Shaping a minibinder against a DUF4180 protein

A tryptophan, together with a leucine and nearby alanines, forms an oily patch on the DUF4180 domain-containing protein from Nonomuraea. Histidines, charged side chains and a short loop complete the site, which our helical, 64-residue minibinder is modelled to cover. All structures and binding effects here are computed rather than measured, and they may be mistaken.

Target sequence: MDAVYVYEEDGEPLRGADDALDLIAAAWAAGAAWVAVPAHRLHDDFFRLHTGVAGEMAQKFVNYRRGLAIVGDVSRHAVAGSAFQAWVHESNRGSHLWFVDDLPGLAARLVPAGGGEAGTQASSR

Starting binder: MSDEELADMEYLFKLMGFSREEVERMRELLKKMSPEEASSLVQEYSEHRGSFEDLYRLFAEFAQ

The predicted pose of the binder on its target:
């Protein structure tokens, strides 16, 4: 099971690459491959793609080979921003940035669909 | 669509990995549709992910 570093519900809004690097460092220290961030911890600029906030943060997680999960209700921002809605859809088809409703949903998504087999290759799947 | 909405859509294409030149080609088509229409086309494209030319063709057919 991949370890998840769950970020705190309260604190300053997360605004860009420096914040992403801080999260990645905390995850590394905790031995976690994924960081779960409550949606309300993100600065409003995260949800307006042209600001670059979301892109900069996501790129850091890709570069450092960590997953980022945004947890909670983003529907208001998704409805208000059609580009963001498309990005949520596109991101959820990938492996590095996910938008999930809650932590159980994230945990379920991290569970492999099938296990690898010792002594066999892809044919066991 | 407004200037902000256009900027958001162009940034989305950048995040999808398209070059600056490819994003610029999309700009004229984006001006001919709503952000909701553009978002729907991107999501349709994502279902069958192809080349930039596939996305461009999808947008061009819609805009015409």
């Amino acid at each position: 099971m991949d370890a998840v570093y769950v970020y705190e519900e309260d604190g300053e809004p997360l605004r860009g690459a420096d914040d992403a690097l801080d999260l990645i460092a905390a995850a590394w220290a905790a031995g976690a491959a994924w960081v779960a961030v409550p949606a309300h911890r993100l600065h409003d600029d995260f949800f307006r793609l042209h600001t670059g906030v979301a892109g900069e943060m996501a790129q850091k997680f890709v570069n450092y080979r960590r997953g980022l999960a945004i947890v909670g209700d983003v529907s208001r921002h998704a409805v208000a921003g059609s580009a963001f809605q498309a990005w949520v859809h596109e991101s959820n088809r990938g492996s590095h940035l996910w938008f999930v409703d809650d932590l159980p949903g994230l945990a379920a998504r991290l569970v492999p669909a099938g296990g690898g087999e010792a002594g066999t290759q892809a044919s066991s799947r | 669509m407004s200037d902000e909405e256009l900027a958001d859509m162009e940034y989305l294409f950048k995040l999808m990995g398209f070059s600056r030149e490819e994003v610029e080609r999309m700009r004229e088509l984006l001006k001919k549709m709503s952000p909701e229409e553009a978002s729907s086309l991107v999501q349709e494209y994502s279902e069958h992910r192809g080349s930039f030319e596939d996305l461009y063709r999808l947008f061009a057919e819609f805009a015409q």

From the binder's first helix, Leu12 and Leu15 rest against target Leu49 and Trp87, Asp8 hydrogen bonds to target Leu49 and His50, and Glu4 pairs with target Arg48. The binder's third helix runs along the target from Ser82 to Arg93. Every substitution below is made in the working design, meaning the best binder so far.

1. Problem: How does predicted affinity change with methionine 9 to alanine, glutamate 36 to lysine, glutamine 43 to valine and arginine 49 to lysine? Solution: It falls sharply. Ala9 hardly reaches target Ala83, Val43 keeps target His89 but loses Ala86, and Lys49 gives up the salt bridge to target Glu90. New contacts with target Gly81 and His89 apparently cannot make up for the shortened side chains.

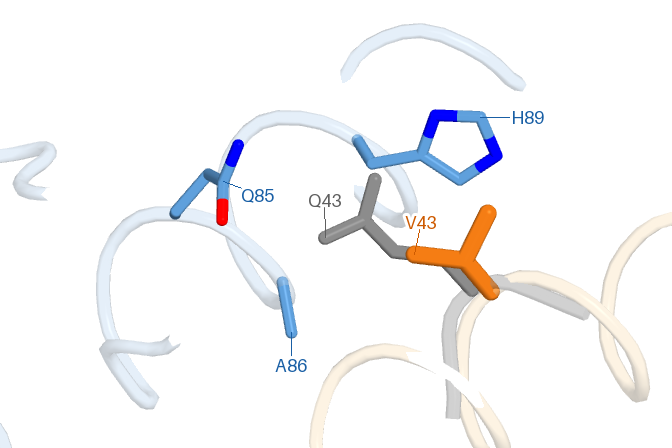
Glutamine 43 to valine, with the old side chain in gray, the new one in orange, and target Gln85, Ala86 and His89 in blue. Each close-up shows one of several predicted models, with close polar atoms joined by dashes; the discussion ignores those that don't recur across predictions.

2. Problem: What's the likely effect of leucine 12 to phenylalanine with glutamate 47 to isoleucine? Solution: Likely a large loss in binding. Phe12 stays on target Trp87 but trades Leu49 for Ala86 and Glu90, while position 47 remains marginal. Binder Leu15 also loses target Leu49, and binder Gln43 loses target Ala86, so the bulky ring may disturb the surrounding fit.

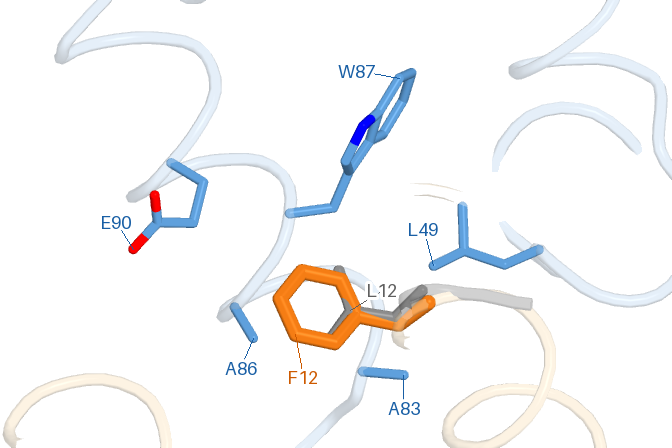
Leucine 12 to phenylalanine, with target Leu49, Ala86, Trp87 and Glu90.

3. Problem: Do leucine 15 to tyrosine and glutamate 36 to lysine make a stronger or weaker predicted binder? Solution: Weaker, by prediction. Leu15 spans target Leu49 and Trp87, whereas Tyr15 keeps only the tryptophan, and binder Leu12 also slips off target Leu49. Position 36 just grazes target Ser82 either way, making the larger, more polar tyrosine the likelier cause.

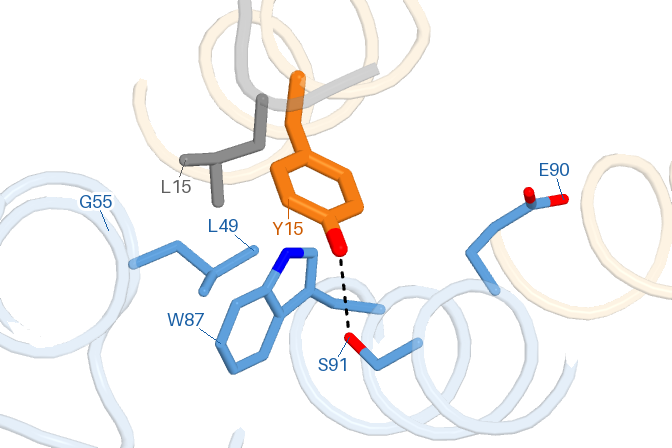
Leucine 15 to tyrosine, with target Leu49, Gly55 and Trp87.

4. Problem: Which way is affinity expected to shift with aspartate 8 to tryptophan, leucine 15 to threonine, proline 35 to tyrosine and arginine 49 to lysine? Solution: Downward; it likely drops steeply. The binder cannot be placed reliably, so its new contacts are unknown. Tryptophan probably cannot replace Asp8's hydrogen bonds to target Leu49 and His50, and threonine offers target Trp87 less oily surface.

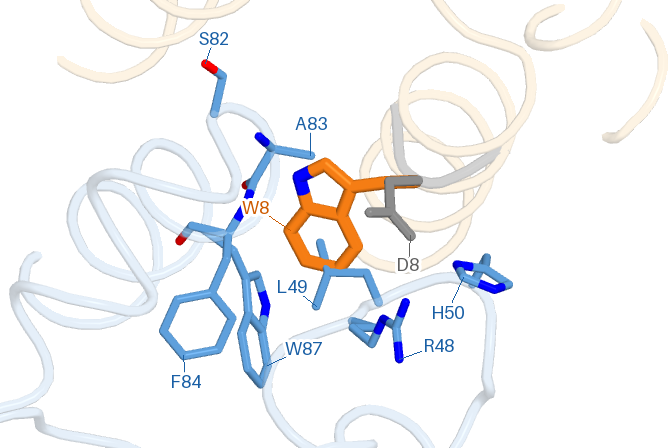
Aspartate 8 to tryptophan, laid onto the earlier pose, with target Leu49, His50 and Trp87.

5. Problem: What happens to predicted affinity with proline 35 to histidine and serine 39 to tyrosine? Solution: It falls a long way, and no dependable binding arrangement emerges. In the working design, Pro35 only brushes target Ser82, while Ser39 hydrogen bonds to that residue's backbone. A tyrosine may be too large to sit so near the loop.

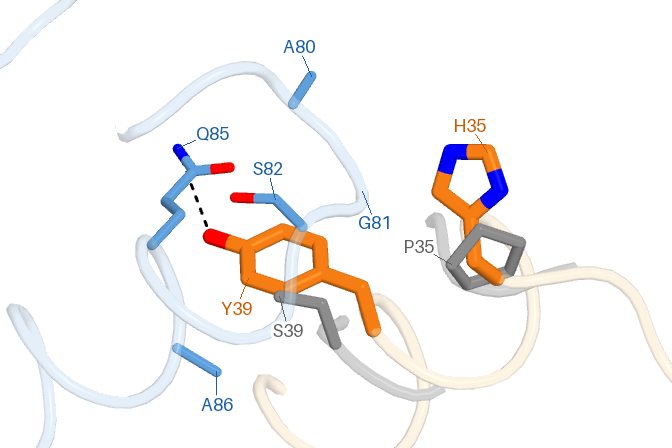
Serine 39 to tyrosine and proline 35 to histidine, with target Gly81, Ser82 and Gln85.

6. Problem: What is likely to follow from aspartate 8 to serine and leucine 12 to isoleucine? Solution: Likely a major loss in binding, with the binder's placement left uncertain. Serine lacks the charge and reach that Asp8 brings to target Leu49 and His50. Isoleucine branches nearer the backbone than leucine and may fit target Trp87 less well. Either substitution could be responsible.

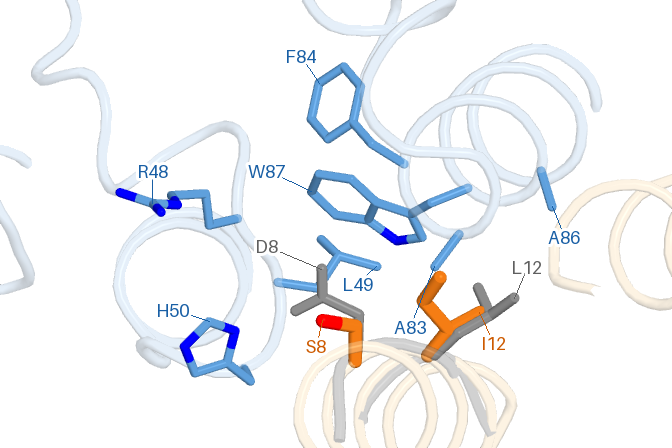
Aspartate 8 to serine and leucine 12 to isoleucine, laid onto the earlier pose, with target Leu49, His50 and Trp87.

7. Problem: With alanine 7 to leucine and serine 39 to threonine, is modelled binding stronger or weaker? Solution: It is predicted to be weaker. Leu7 lies against target His50, as alanine does. Thr39 touches target Gly81, Ser82 and Ala86 but loses the backbone hydrogen bond, while binder Val42 and Gln43 come off target Ala86. Even an extra methyl group may crowd this spot.

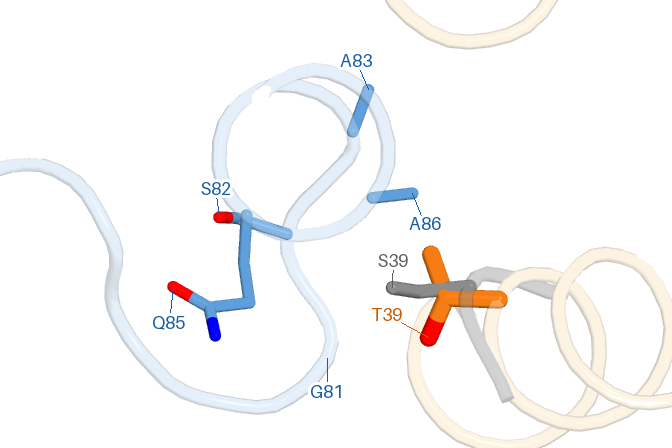
Serine 39 to threonine, with target Gly81, Ser82 and Ala86.

8. Problem: In which direction do alanine 7 to serine and serine 39 to proline move predicted affinity? Solution: Downward, and likely by a lot. Ser7 still meets target His50. Pro39 touches target Gly81, Ser82 and Ala83, but it has no hydroxyl for serine's hydrogen bond and may distort the third helix. Binder Leu15 also loses target Leu49.

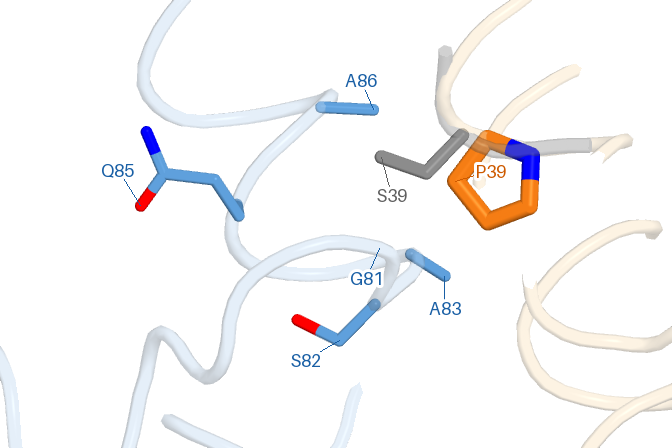
Serine 39 to proline, with target Gly81, Ser82 and Ala83.

9. Problem: How does predicted affinity respond to alanine 7 to valine, aspartate 8 to arginine, serine 39 to alanine and arginine 49 to tyrosine? Solution: It falls heavily, and the complex is too uncertain to read. The side chains that bond to target Leu49, His50, Ser82 and Glu90 are replaced all at once, which plausibly explains the loss. Arg8 may also be repelled by target Arg48.

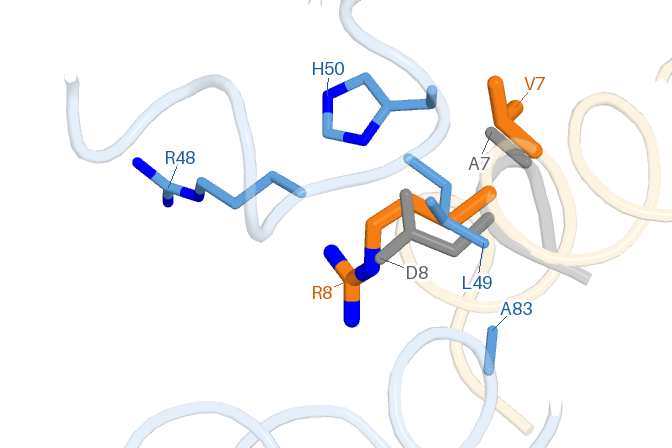
Aspartate 8 to arginine and alanine 7 to valine, laid onto the earlier pose, with target Arg48, Leu49 and His50.

10. Problem: What's the likely effect of alanine 7 to aspartate, tyrosine 11 to phenylalanine, proline 35 to histidine and glutamate 36 to glutamine? Solution: Likely a large loss in binding. Beforehand, Ala7 and Tyr11 both lean on target His50, while Pro35 and Glu36 skim target Ser82. With no trustworthy structure afterward, the contacts do not reveal the cause.

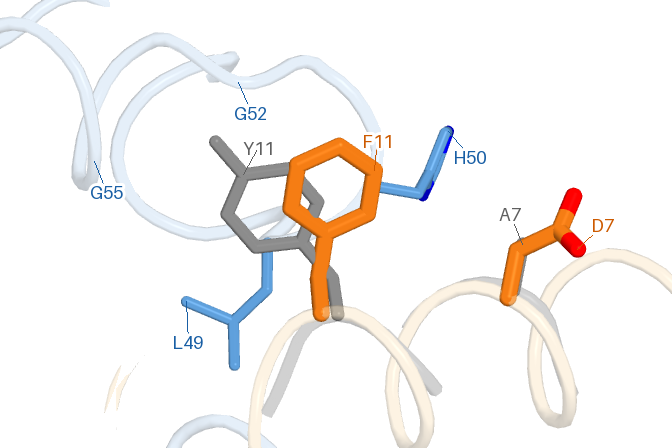
Tyrosine 11 to phenylalanine and alanine 7 to aspartate, with target Leu49, His50 and Gly52.

11. Problem: Is a design with tyrosine 11 to glutamate, proline 35 to alanine, glutamine 43 to methionine and histidine 48 to lysine expected to bind more strongly or more weakly? Solution: More strongly, by prediction, and all four substitutions enter the working design. Met43 keeps target Ala86 and His89 and adds Gln85, suggesting that a flexible, nonpolar chain suits this helix face. Glu11 retains target Leu49 but gives up His50 and Gly52. Ala35 scarcely reaches the target and Lys48 makes no lasting contact, though no single substitution can take the credit.

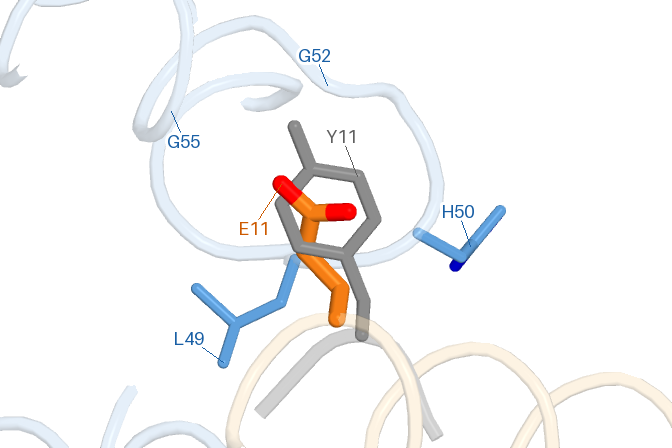
Tyrosine 11 to glutamate, with target Leu49, His50 and Gly52.

12. Problem: Which way does computed affinity move with methionine 16 to leucine and glutamate 36 to glutamine? Solution: Downward; it likely drops. Position 16 still touches target Glu90, position 36 still touches target Gly81, and binder Leu12 even regains target Leu49. The contacts leave this result unexplained.

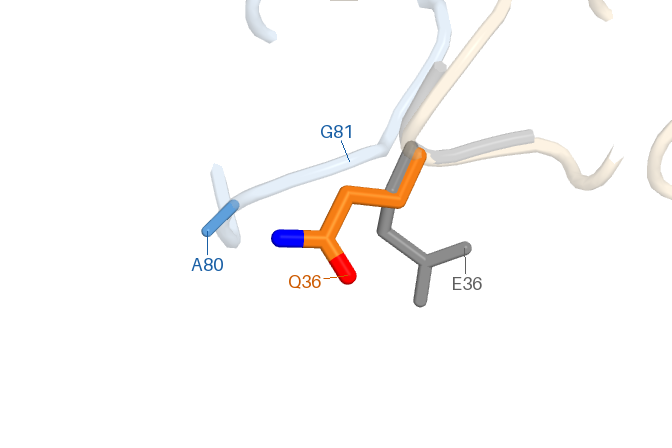
Glutamate 36 to glutamine, with target Ala80 and Gly81.

13. Problem: How does predicted affinity change with serine 39 to aspartate and glutamate 47 to tyrosine? Solution: It falls. In the current working design, Glu47 hydrogen bonds to target His89 and forms a salt bridge with Arg93, whereas uncharged Tyr47 merely grazes that arginine. Asp39 bonds to the target backbone at Gly81 instead of Ser82, and binder Met43 loses target Ala86. Both substitutions may contribute.

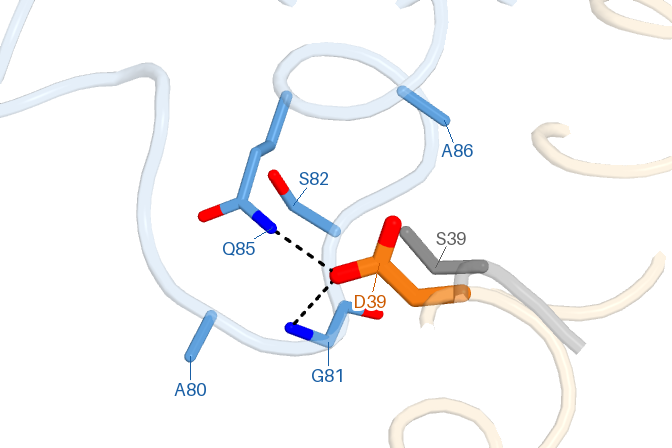
Serine 39 to aspartate, with target Gly81, Ser82 and Ala86.

14. Problem: What's the likely result of alanine 7 to glycine, methionine 16 to glycine, glutamate 47 to asparagine and arginine 49 to glutamine? Solution: Likely a loss in binding. Gly7 nearly loses target His50, Gly16 leaves target Glu90, and neutral Asn47 forfeits the bonds to target His89 and Arg93. Glycine also tends to loosen helices. Arg49 now sits near the like-charged target Arg93, but any relief from replacing it seems outweighed.

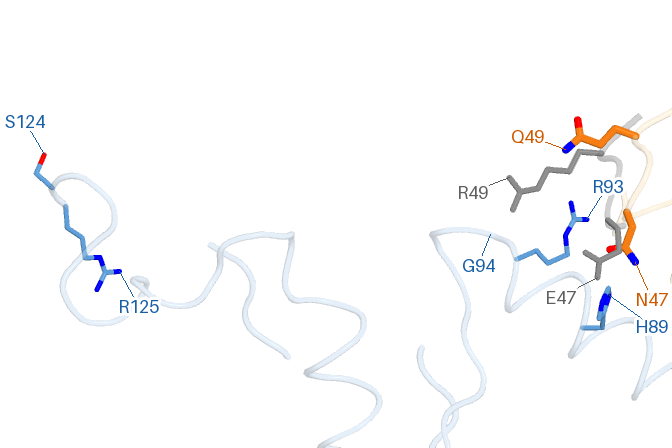
Glutamate 47 to asparagine and arginine 49 to glutamine, with target His89 and Arg93.

15. Problem: Do serine 46 to tyrosine and arginine 49 to glutamate give a stronger or weaker predicted binder? Solution: Much weaker, as modelled. Ser46 hydrogen bonds to target Glu90 and, through its backbone, to target Arg93; Tyr46 only lies against them. Glu49 finds no steady partner. Binder Met16 loses target Glu90 and binder Glu47 loses its salt bridge, suggesting that the ring crowds this polar cluster.

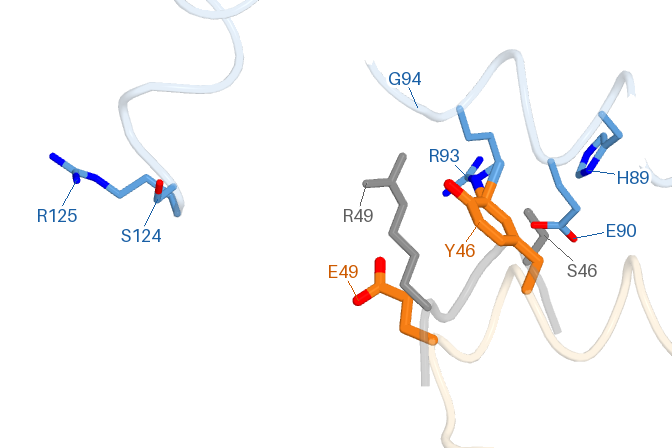
Serine 46 to tyrosine and arginine 49 to glutamate, with target His89, Glu90 and Arg93.

16. Problem: In which direction do methionine 9 to phenylalanine and glutamate 47 to aspartate shift expected affinity? Solution: Upward; it likely rises, and both join the working design. Phe9 covers target Ala83, as methionine does, perhaps more snugly with its rigid ring. Asp47 keeps the hydrogen bond to target His89 but shows no salt bridge here, and binder Leu12 loses target Ala86. The contacts alone do not account for the gain.

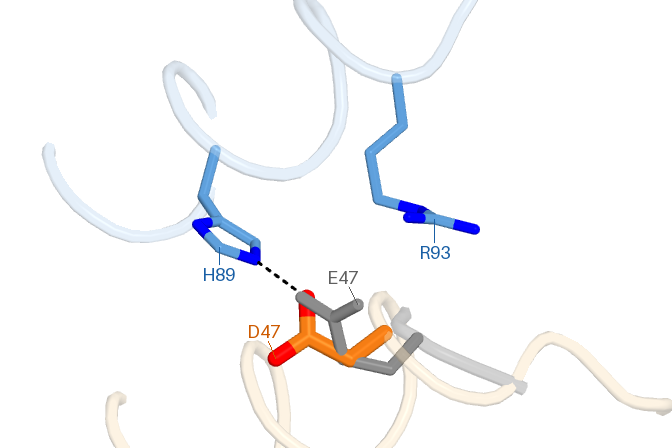
Glutamate 47 to aspartate, with target His89 and Arg93.

17. Problem: What happens to predicted affinity with serine 34 to threonine and alanine 63 to isoleucine? Solution: It rises, and both are carried forward. Position 34 lies in a binder loop and position 63 in the fourth helix, and neither holds onto the target before or after. An effect on the binder's own fold is possible, but no contact explains the result.

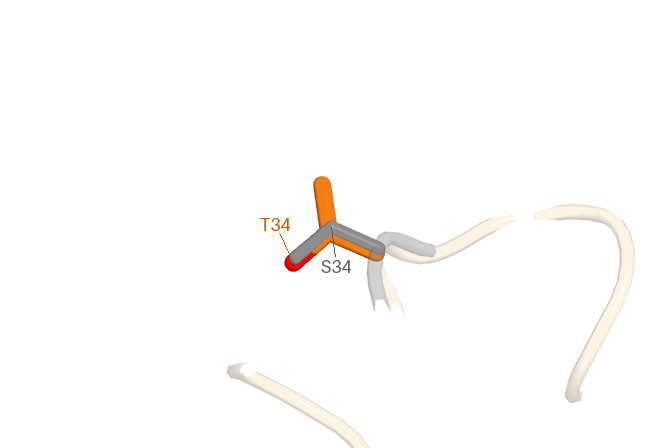
Serine 34 to threonine, with no target residue near enough to draw.

18. Problem: What's the likely effect of leucine 15 to tyrosine with aspartate 47 to glutamate? Solution: Likely a loss in binding. Tyr15 keeps target Trp87, reaches Glu90 and hydrogen bonds to Ser91, but again abandons Leu49. In the working design, Asp47 now has a salt bridge and a backbone hydrogen bond to target Arg93, whereas Glu47 holds only target His89. The new contacts appear not to repay those lost.

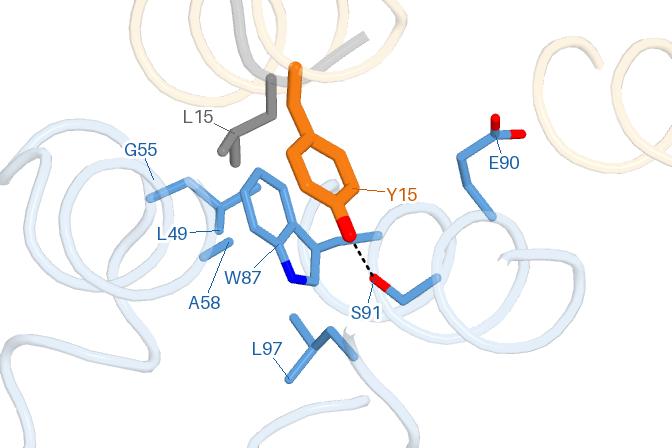
Leucine 15 to tyrosine, with target Leu49, Trp87, Glu90 and Ser91.

19. Problem: With glutamate 22 to glutamine and glutamate 24 to lysine, is predicted binding stronger or weaker? Solution: Neither; it is modelled about on par with the working design, which stays unchanged. Both positions lie in the binder's second helix and make no lasting target contact before or after, probably explaining why the change in charge matters little.

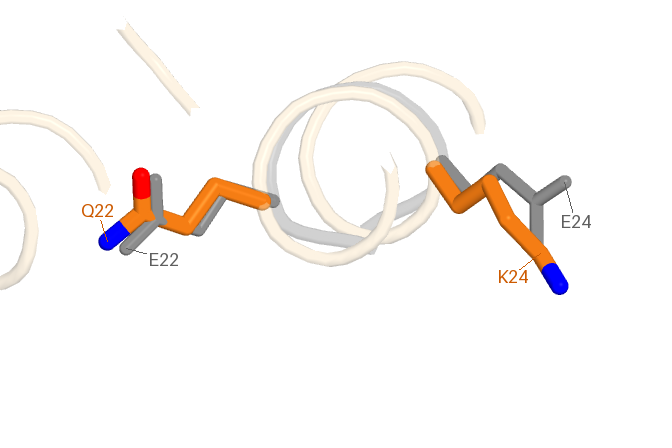
Glutamate 22 to glutamine and glutamate 24 to lysine, with no target residue near enough to draw.

The best overall is design 17, which has a confidently modelled interface and is predicted to bind far better than the start. It carries Glu11, Ala35, Met43 and Lys48 from design 11, Phe9 and Asp47 from design 16, and its own Thr34 and Ile63.

Final binder: MSDEELADFEELFKLMGFSREEVERMRELLKKMTAEEASSLVMEYSDKRGSFEDLYRLFAEFIQ

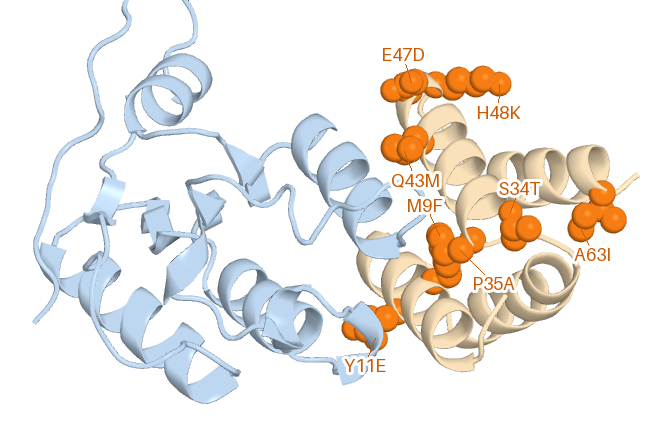
The final complex, with the target in pale blue, the binder in pale orange and side chains that differ from the start as orange spheres.

So what does this target want? On the binder's first helix, the predictions favor leucines at 12 and 15 against target Leu49 and Trp87, and a large nonpolar residue such as Phe9 over target Ala83. Beside them, binder Asp8 bonds to the target backbone at Leu49 and His50, and binder Ala7 rests on that histidine. Binder Glu4 pairs with target Arg48, although its importance is untested.

On the third helix, the predictions favor small hydrogen-bonding serines at 39 and 46, facing target Ser82 and Glu90 respectively. They also favor a long, flexible Met43 across target Gln85, Ala86 and His89, and an acidic residue at 47, aspartate in the best design, beside target His89 and Arg93.

The predictions argue against replacing binder Asp8 or Ser39, putting aromatic rings at binder positions 12, 15 or 46, and introducing glycines into the first helix. Every design changes several residues together, so each of these preferences is an inference from combinations.